Designing a nanobody against an Actinoallomurus SH3 domain-containing protein

The starting design is a 122-residue nanobody that rests its three binding loops (CDRs) and part of its framework on loops and strands of an SH3 domain-containing protein from Actinoallomurus.

Starting design: QVQLQESGGGLVQAGGSLRLSCAASGTLSNVRSMGWYRQAPGKERELVAGIFKRDYLVYADSVKGRFTISRDNAKNTVYLQMNSLKPEDTAVYYCAVRILLSESYGTREYYWGQGTQVTVSS

Target, possibly one domain of the protein: MAGSLLTAAPGHASVKPLTVGECNSCSCSHQNLDGRTGYLTATAVVRGGPEGACSYVSNEQNHPYMVYYCYVVNKYGNTWTYGRVSSGGGYIYGWVWDGHLSGDGSNKPCNE

Predicted structure:
């Protein structure tokens, strides 16, 4: 399993169970459910969660290949894919907005 | 080149029901999502309910158990049945459709309806 196993609890006050294909925070469960290979179609930031306000992981300028693991829909109705990005001779794991991904990102919802 | 025709909004008392409809027409190849969003004064637009990646249903937590999204593929129409309405559901409701223009590049377009007002009085 390429991704990390995360606890379901994101914090103290508003903990809810993991839901299939949905995440409204920056701490989101994921699993390798798809396995398709695609690539970033534009310069894009890999993030620690599925929205632009989530933590920065890397800035990918060279349209790297990415193995898509699964996607979620965030509270804004945008879809983001978690996966493994080939970067700098190694791998980076994180979330990328589907609008920057070939094939419209993953087709498998996370937590399925 | 996609047109969205919304209907079904209005004024209703708390506890009541409304059914919103959104008929999509035009060039509708490769539709990736259809859904309803709402925006109350002074707030950001938020997803209410949607059908994503063709058939995956998502609901906002605040409407689960009260609202139901459905669609009629033959008519390219999506519906939102809103039951047990509360004053906090008062907002302009927008239909949105996302189309994938390029499979290889992931190029997409978003189309939005004009919005329909839903007002829930106490």
């Amino acid at each position: 399993m390429a991704g990390s196993l995360l606890t379901a609890a994101p914090g103290h006050a508003s903990v809810k169970p993991l839901t299939v294909g949905e995440c409204n925070s920056c701490s989101c469960s994921h699993q390798n459910l798809d396995g398709r290979t695609g690539y970033l179609t534009a310069t894009a930031v890999v993030r620690g969660g599925p929205e632009g306000a989530c933590s920065y992981v890397s800035n990918e300028q060279n349209h790297p290949y990415m193995v898509y693991y699964c996607y979620v829909v965030n509270k804004y109705g945008n879809t983001w894919t978690y996966g493994r990005v080939s970067s700098g001779g190694g791998y980076i794991y994180g979330w990328v907005w589907d609008g920057h991904l070939s094939g419209d990102g993953s087709n498998k919802p996370c937590n399925e | 080149q996609v047109q969205l025709q919304e209907s079904g909004g209005g004024l209703v008392q708390a506890g009541g029901s409304l059914r919103l409809s959104c008929a999509a027409s035009g060039t509708l190849s490769n539709v990736r999502s259809m859904g309803w969003y709402r925006q109350a004064p002074g707030k950001e637009r938020e997803l209410v309910a949607g059908i994503f990646k063709r058939d995956y249903l998502v609901y906002a937590d605040s409407v689960k158990g009260r609202f139901t999204i459905s669609r009629d593929n033959a008519k390219n129409t999506v519906y939102l049945q809103m039951n047990s309405l509360k004053p906090e559901d008062t907002a302009v409701y927008y239909c949105a459709v996302r189309i994938l223009l390029s499979e290889s590049y992931g190029t997409r377009e978003y189309y939005w309806g004009q919005g329909t007002q839903v007002t829930v009085s106490s």

Numbering is sequential along each chain, not by an antibody scheme, and residues are the binder's unless labelled as the target's. Arg32, Lys53, Arg98 and Arg108 form salt bridges with target Asp104. Phe52 lies against target Val73, Gly77 and Thr79, while the CDR3 backbone hydrogen-bonds to target Tyr39, Thr41 and Gly103.

All structures and outcomes here are computed, with nothing measured in a lab. Each candidate is built from and compared with the parent, the best design so far.

Does p.Gly106Pro affect how the binder binds the target?

Result: It seems to, as predicted binding weakens. Gly106 in CDR3 grazes target Gly99 and Leu101, and the candidate cannot be placed reliably. Proline may restrict a backbone shape that glycine allows.

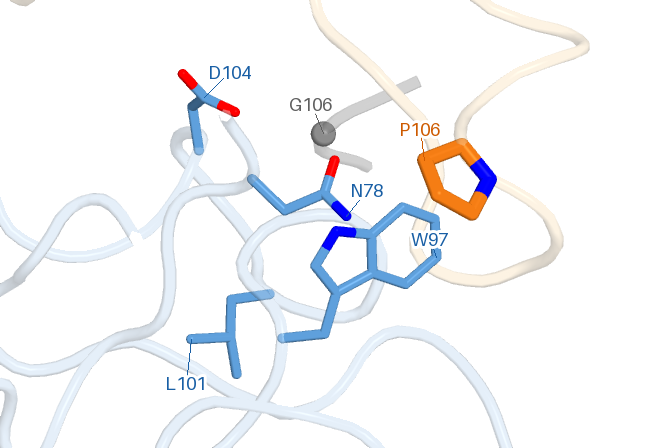
p.Gly106Pro is overlaid on the parent's pose, with the old residue gray, the new one orange, and target Asn78, Trp97, Leu101 and Asp104 blue. These views use one predicted model apiece and draw its polar contacts as dashes; the text counts only contacts that most of the models share.

Does predicted binding rise after p.Leu57Val?

Result: No, it falls sharply. Leu57 in CDR2 has no lasting target contact, yet valine leaves the pose uncertain. The contacts do not explain this loss.

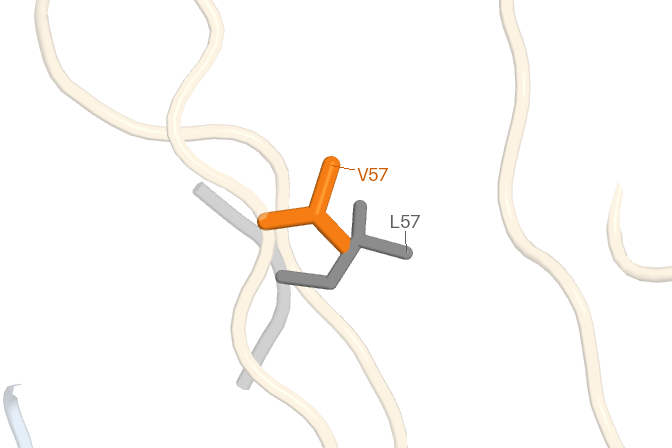
p.Leu57Val is shown with no target residue close enough to draw.

Is p.Phe52Ser predicted to strengthen or weaken binding?

Result: It is predicted to weaken it greatly. The Phe52 ring in CDR2 covers target Val73, Gly77 and Thr79, and no dependable pose emerges with serine. A small polar side chain probably cannot replace that broad nonpolar surface.

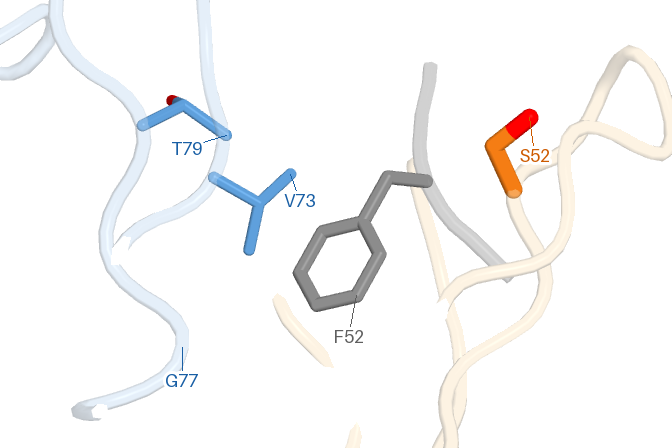
p.Phe52Ser is overlaid on the parent's pose beside target Val73, Gly77 and Thr79.

Before p.Tyr105Asn with p.Gly106Gln goes on the order sheet, does the pair hurt binding?

Result: Yes, predicted binding suffers. The binder sits differently: position 105 loses its backbone hydrogen bond to target Thr41, and position 106 leaves target Gly99 and Leu101 to brush target Arg47. Neither substitution can be blamed alone.

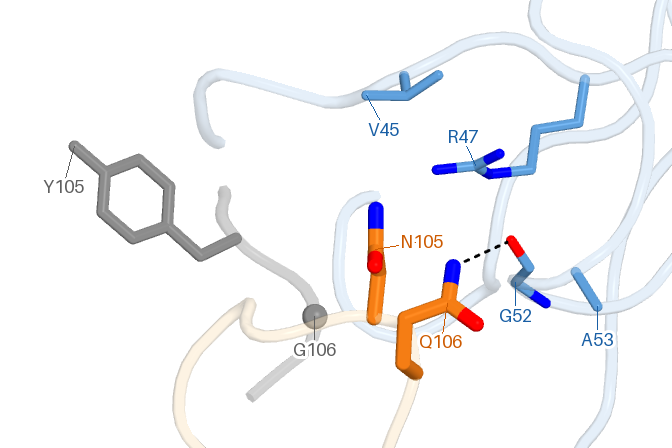
p.Tyr105Asn and p.Gly106Gln appear near target Val45, Arg47, Gly52 and Ala53, with the parent overlaid on the new pose.

Which label fits p.Arg98His with p.Arg108Glu: beneficial, detrimental or neutral?

Result: Strongly detrimental, by prediction. Both CDR3 arginines pair with target Asp104 in the parent, and Arg108 also engages target Asp98 and Gly99. The candidate has no trustworthy pose, plausibly because it removes positive charge and brings an acid to an acidic patch.

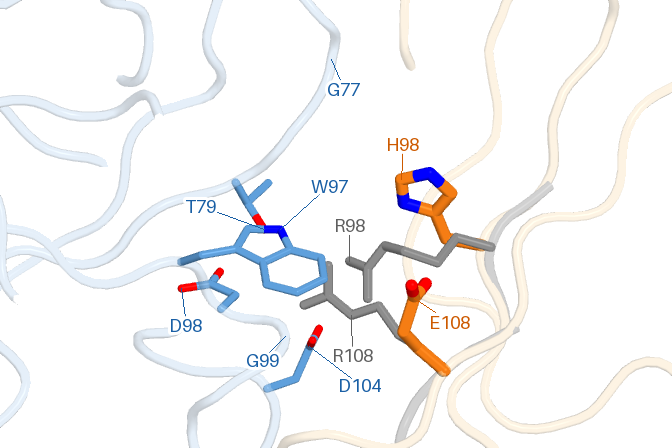
p.Arg98His and p.Arg108Glu are overlaid on the parent's pose near target Gly77, Asp98 and Asp104.

Is predicted binding up, down or flat after p.Tyr110Gln?

Result: Up, by a large margin. Tyr110 in CDR3 only skims target Trp97, and Gln110 makes no persistent contact. The pose shifts, however: Glu44 gains a hydrogen bond to target Tyr76, and Arg98 trades its salt bridge with target Asp104 for a hydrogen bond to the backbone of target Gly77. The benefit therefore seems indirect. This candidate becomes the parent.

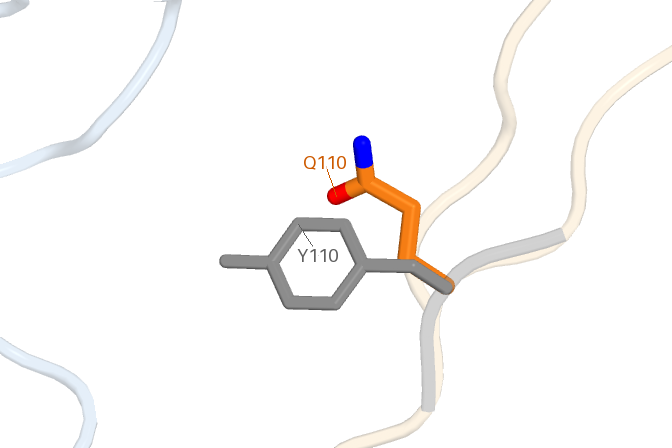
p.Tyr110Gln is shown with the parent overlaid on the new pose and no target residue near enough to draw.

Does p.Tyr59Thr affect predicted binding?

Result: It doesn't appear to. Either side chain at this CDR2 position only brushes target Glu22, suggesting that the ring adds little. The parent keeps Tyr59.

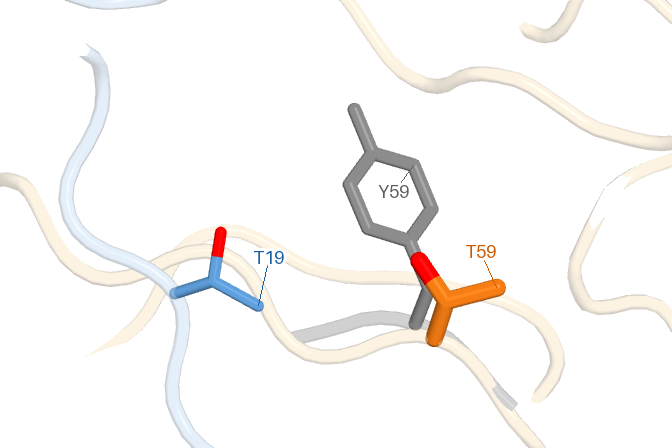
p.Tyr59Thr is shown near target Thr19.

Does binding rise after p.Tyr105Gln with p.Gly106Ala?

Result: No, it is predicted to fall. The backbone hydrogen bond from position 105 to target Thr41 fades to a light touch, and Ala106, like glycine, makes only glancing contacts. The lost bond may matter, but the two effects cannot be separated.

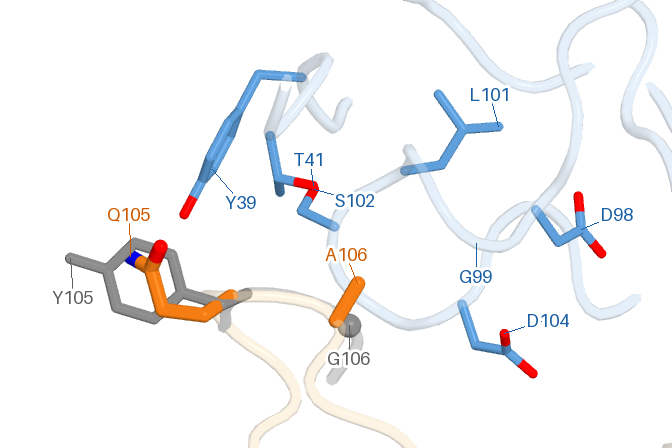
p.Tyr105Gln and p.Gly106Ala appear with target Tyr39, Thr41, Gly99 and Leu101.

Is p.Phe52Asn with p.Tyr105Asn expected to strengthen or weaken binding?

Result: It is expected to weaken it severely. In the parent, Phe52 covers target Val73, Gly77 and Thr79, and the Tyr105 backbone bonds to target Thr41. The candidate's placement is unreliable. This fits the earlier loss of the Phe52 ring, although Asn105 may contribute.

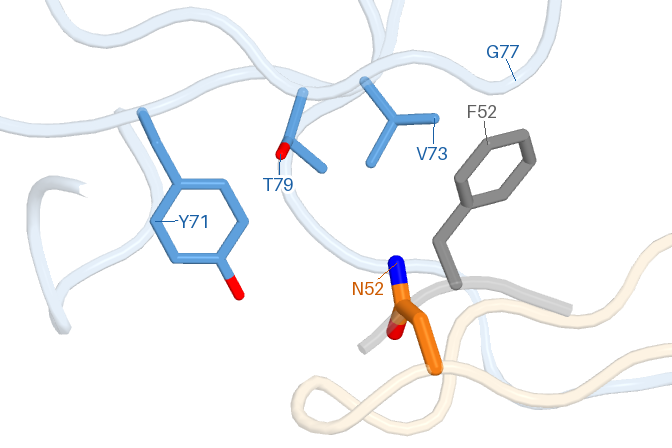
p.Phe52Asn is shown with target Tyr71, Val73, Gly77 and Thr79.

Before anyone orders p.Lys53Asp with p.Gly106Leu, does the pair hurt binding?

Result: Yes, predicted binding suffers badly. Lys53 in CDR2 lies along target Tyr71 and Thr79, forms salt bridges with target Asp98 and Asp104, and hydrogen-bonds to the backbone of target Asp104 and Ser106. No convincing pose remains. Aspartate is probably repelled here, though leucine may also crowd the target loop that Gly106 skims.

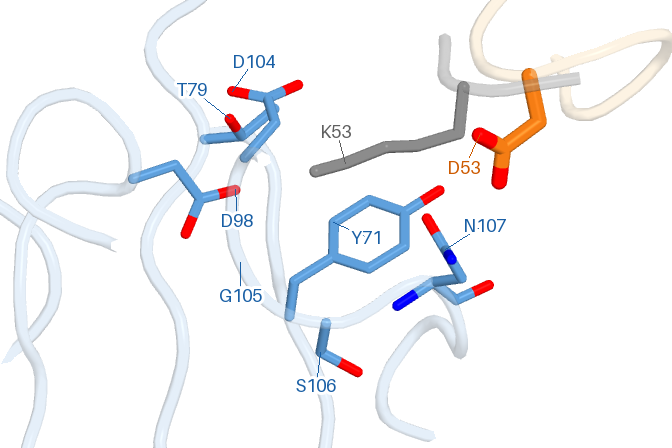
p.Lys53Asp is overlaid on the parent's pose among target Tyr71, Thr79, Asp98 and Asp104.

Is p.Arg108Lys beneficial, detrimental or neutral?

Result: Detrimental to predicted binding. Lysine keeps the salt bridge to target Asp104 and the bond to the backbone of target Asp98, but no longer nestles against the latter. Arg98 switches back to target Asp104, Leu100 loses its packing there, and new hydrogen bonds from Lys108 and Tyr37 do not compensate. Arginine's broad, flat tip may matter beyond its charge.

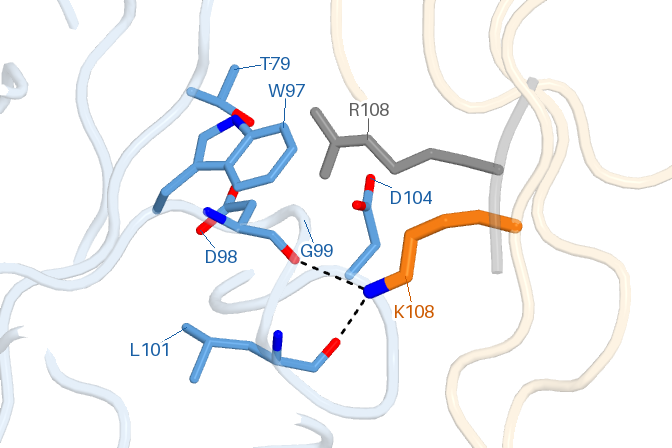
p.Arg108Lys is shown with target Asp98, Gly99, Leu101 and Asp104.

Up, down or flat: where does computed binding go after p.Ser104Asn?

Result: Down. This CDR3 position keeps its backbone hydrogen bond to target Tyr39, while Lys53 gains a backbone bond to target Tyr71 and loses packing against target Thr79. These changes offer no clear explanation.

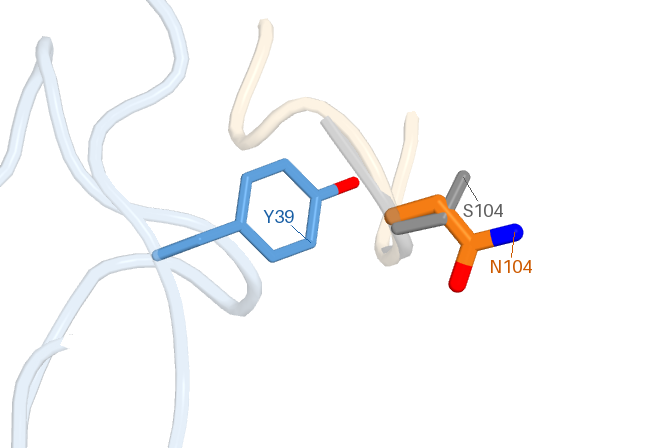
p.Ser104Asn is shown beside target Tyr39.

Does p.Arg98Ser affect binding?

Result: It seems to, as modelled binding weakens. Serine is probably too short to reach the backbone of target Gly77, where Arg98 makes a hydrogen bond. Arg108 also loses its packing against target Gly99, although Tyr105 settles against target Thr41.

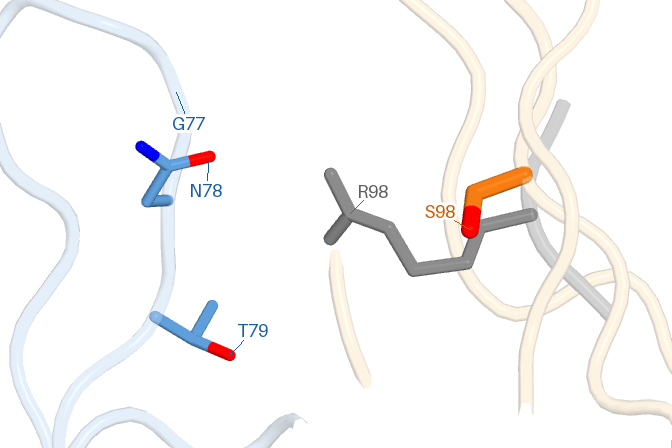
p.Arg98Ser is shown with target Gly77, Asn78 and Thr79.

Does predicted binding rise after p.Arg54Glu with p.Gly106Ser?

Result: Yes, it rises. Arg54 in CDR2 has no stable contact, whereas Glu54 rests against target Asn107. Ser106 replaces glycine's light touches with hydrogen bonds to the backbone of target Asp98 and Leu101, and the Lys53 backbone gains a bond to target Tyr71. A small hydroxyl group plausibly suits this target loop, but either substitution could supply the gain. Both join Gln110 in the new parent.

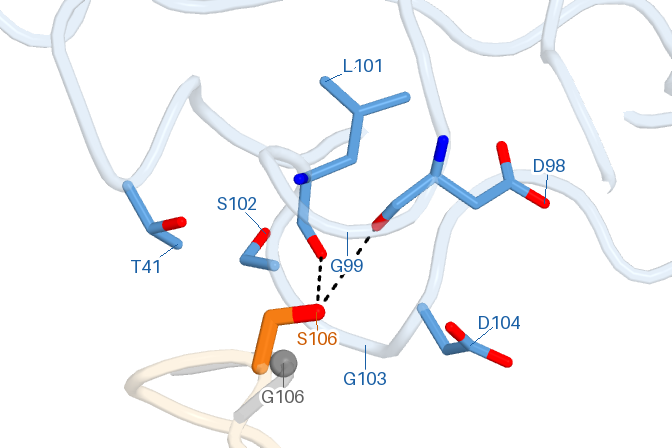
p.Gly106Ser is shown with target Thr41, Asp98, Leu101 and Asp104.

Is p.Ser104Glu with p.Arg108Tyr predicted to strengthen or weaken binding?

Result: It is predicted to weaken it. Position 104 loses its backbone bond to target Tyr39, and Tyr108 offers target Asp104 a hydrogen bond in place of a salt bridge. Ser106 also loses its bond to target Asp98. Either substitution could be responsible.

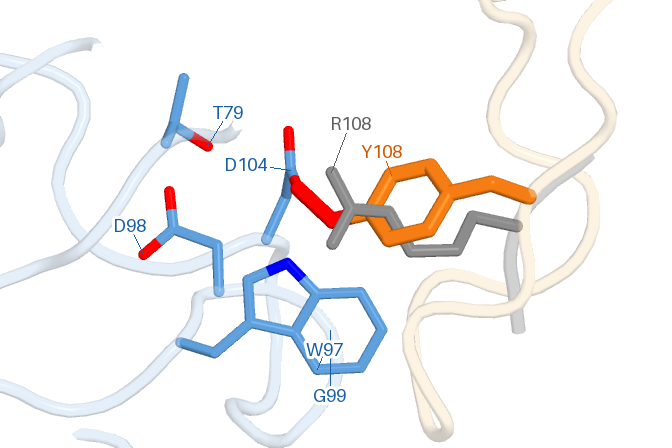
p.Arg108Tyr is shown with target Trp97, Asp98, Gly99 and Asp104.

Before p.Arg108Tyr is ordered on its own, does it hurt binding?

Result: Yes, predicted binding suffers. Tyrosine lies against target Trp97, Gly99 and Asp104, but the salt bridge and the bond from Ser106 to target Asp98 again disappear. This substitution alone is enough for a loss, suggesting that aromatic packing cannot replace arginine here.

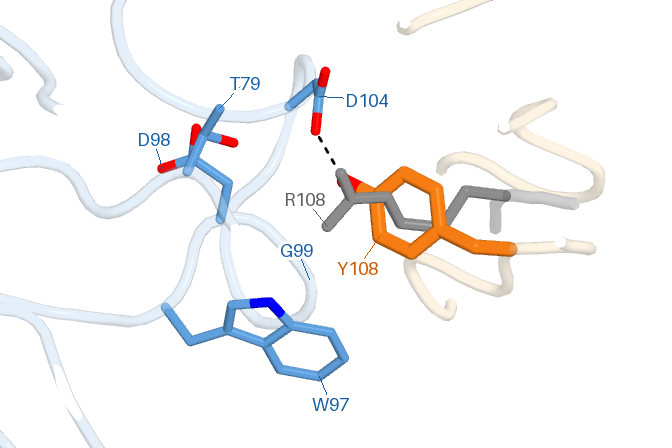
p.Arg108Tyr appears among target Thr79, Trp97, Asp98, Gly99 and Asp104.

Which label fits p.Ser106Asp: beneficial, detrimental or neutral?

Result: Neutral, by prediction. The pose shifts, and Asp106 leans on target Thr41 without serine's hydrogen bonds. Ser104 loses its bond to target Tyr39, but Glu54 gains a salt bridge with target Lys108, and Leu100 and Tyr105 find new packing. Gains and losses may cancel, and the parent keeps Ser106.

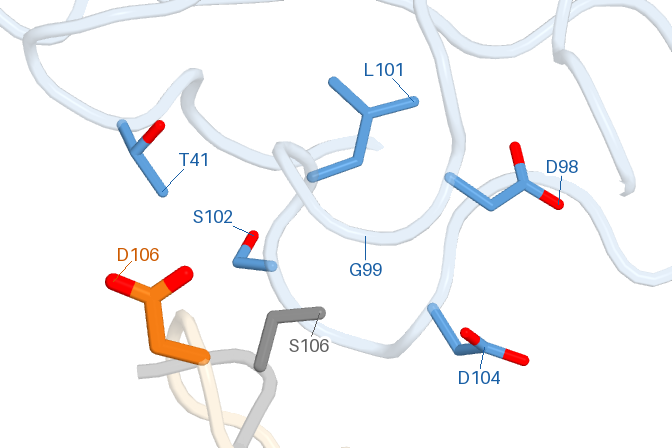
p.Ser106Asp is shown with target Thr41, Asp98, Leu101 and Asp104.

The best design overall carries p.Arg54Glu, p.Gly106Ser and p.Tyr110Gln. It is predicted to bind far better than the starting design, with a confidently modelled interface.

Final design: QVQLQESGGGLVQAGGSLRLSCAASGTLSNVRSMGWYRQAPGKERELVAGIFKEDYLVYADSVKGRFTISRDNAKNTVYLQMNSLKPEDTAVYYCAVRILLSESYSTREQYWGQGTQVTVSS

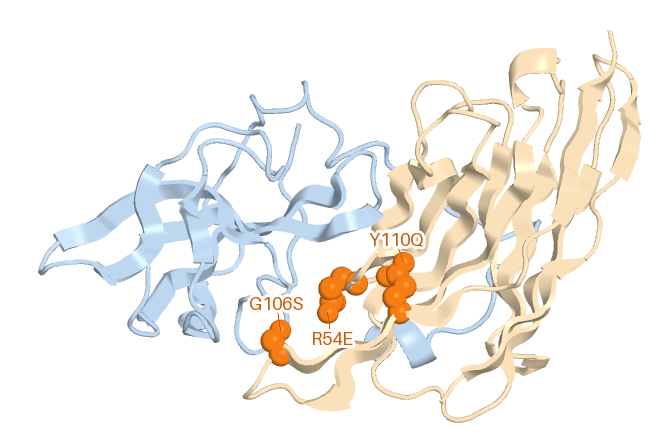
The final complex shows the target in pale blue, the binder in pale orange and the substituted side chains as orange spheres.

The predictions favor positive side chains around target Asp98 and Asp104, supplied by Arg32, Lys53 and Arg108. Arginine outperforms both lysine and tyrosine at 108, and acids at 53 or 108 look worth avoiding, although each appears only in a paired substitution. Beside target Gly77, the predictions favor the nonpolar ring of Phe52 and the long reach of Arg98 over small polar replacements.

In CDR3, they favor serine at 104 and glutamine over tyrosine at 110. Tyr105 is safest retained, though it is never changed alone. Position 106 accepts serine or aspartate alongside Glu54, while proline is disfavored. The predictions also favor leucine over valine at 57, so a position with no firm contact at the start should not be assumed free to change.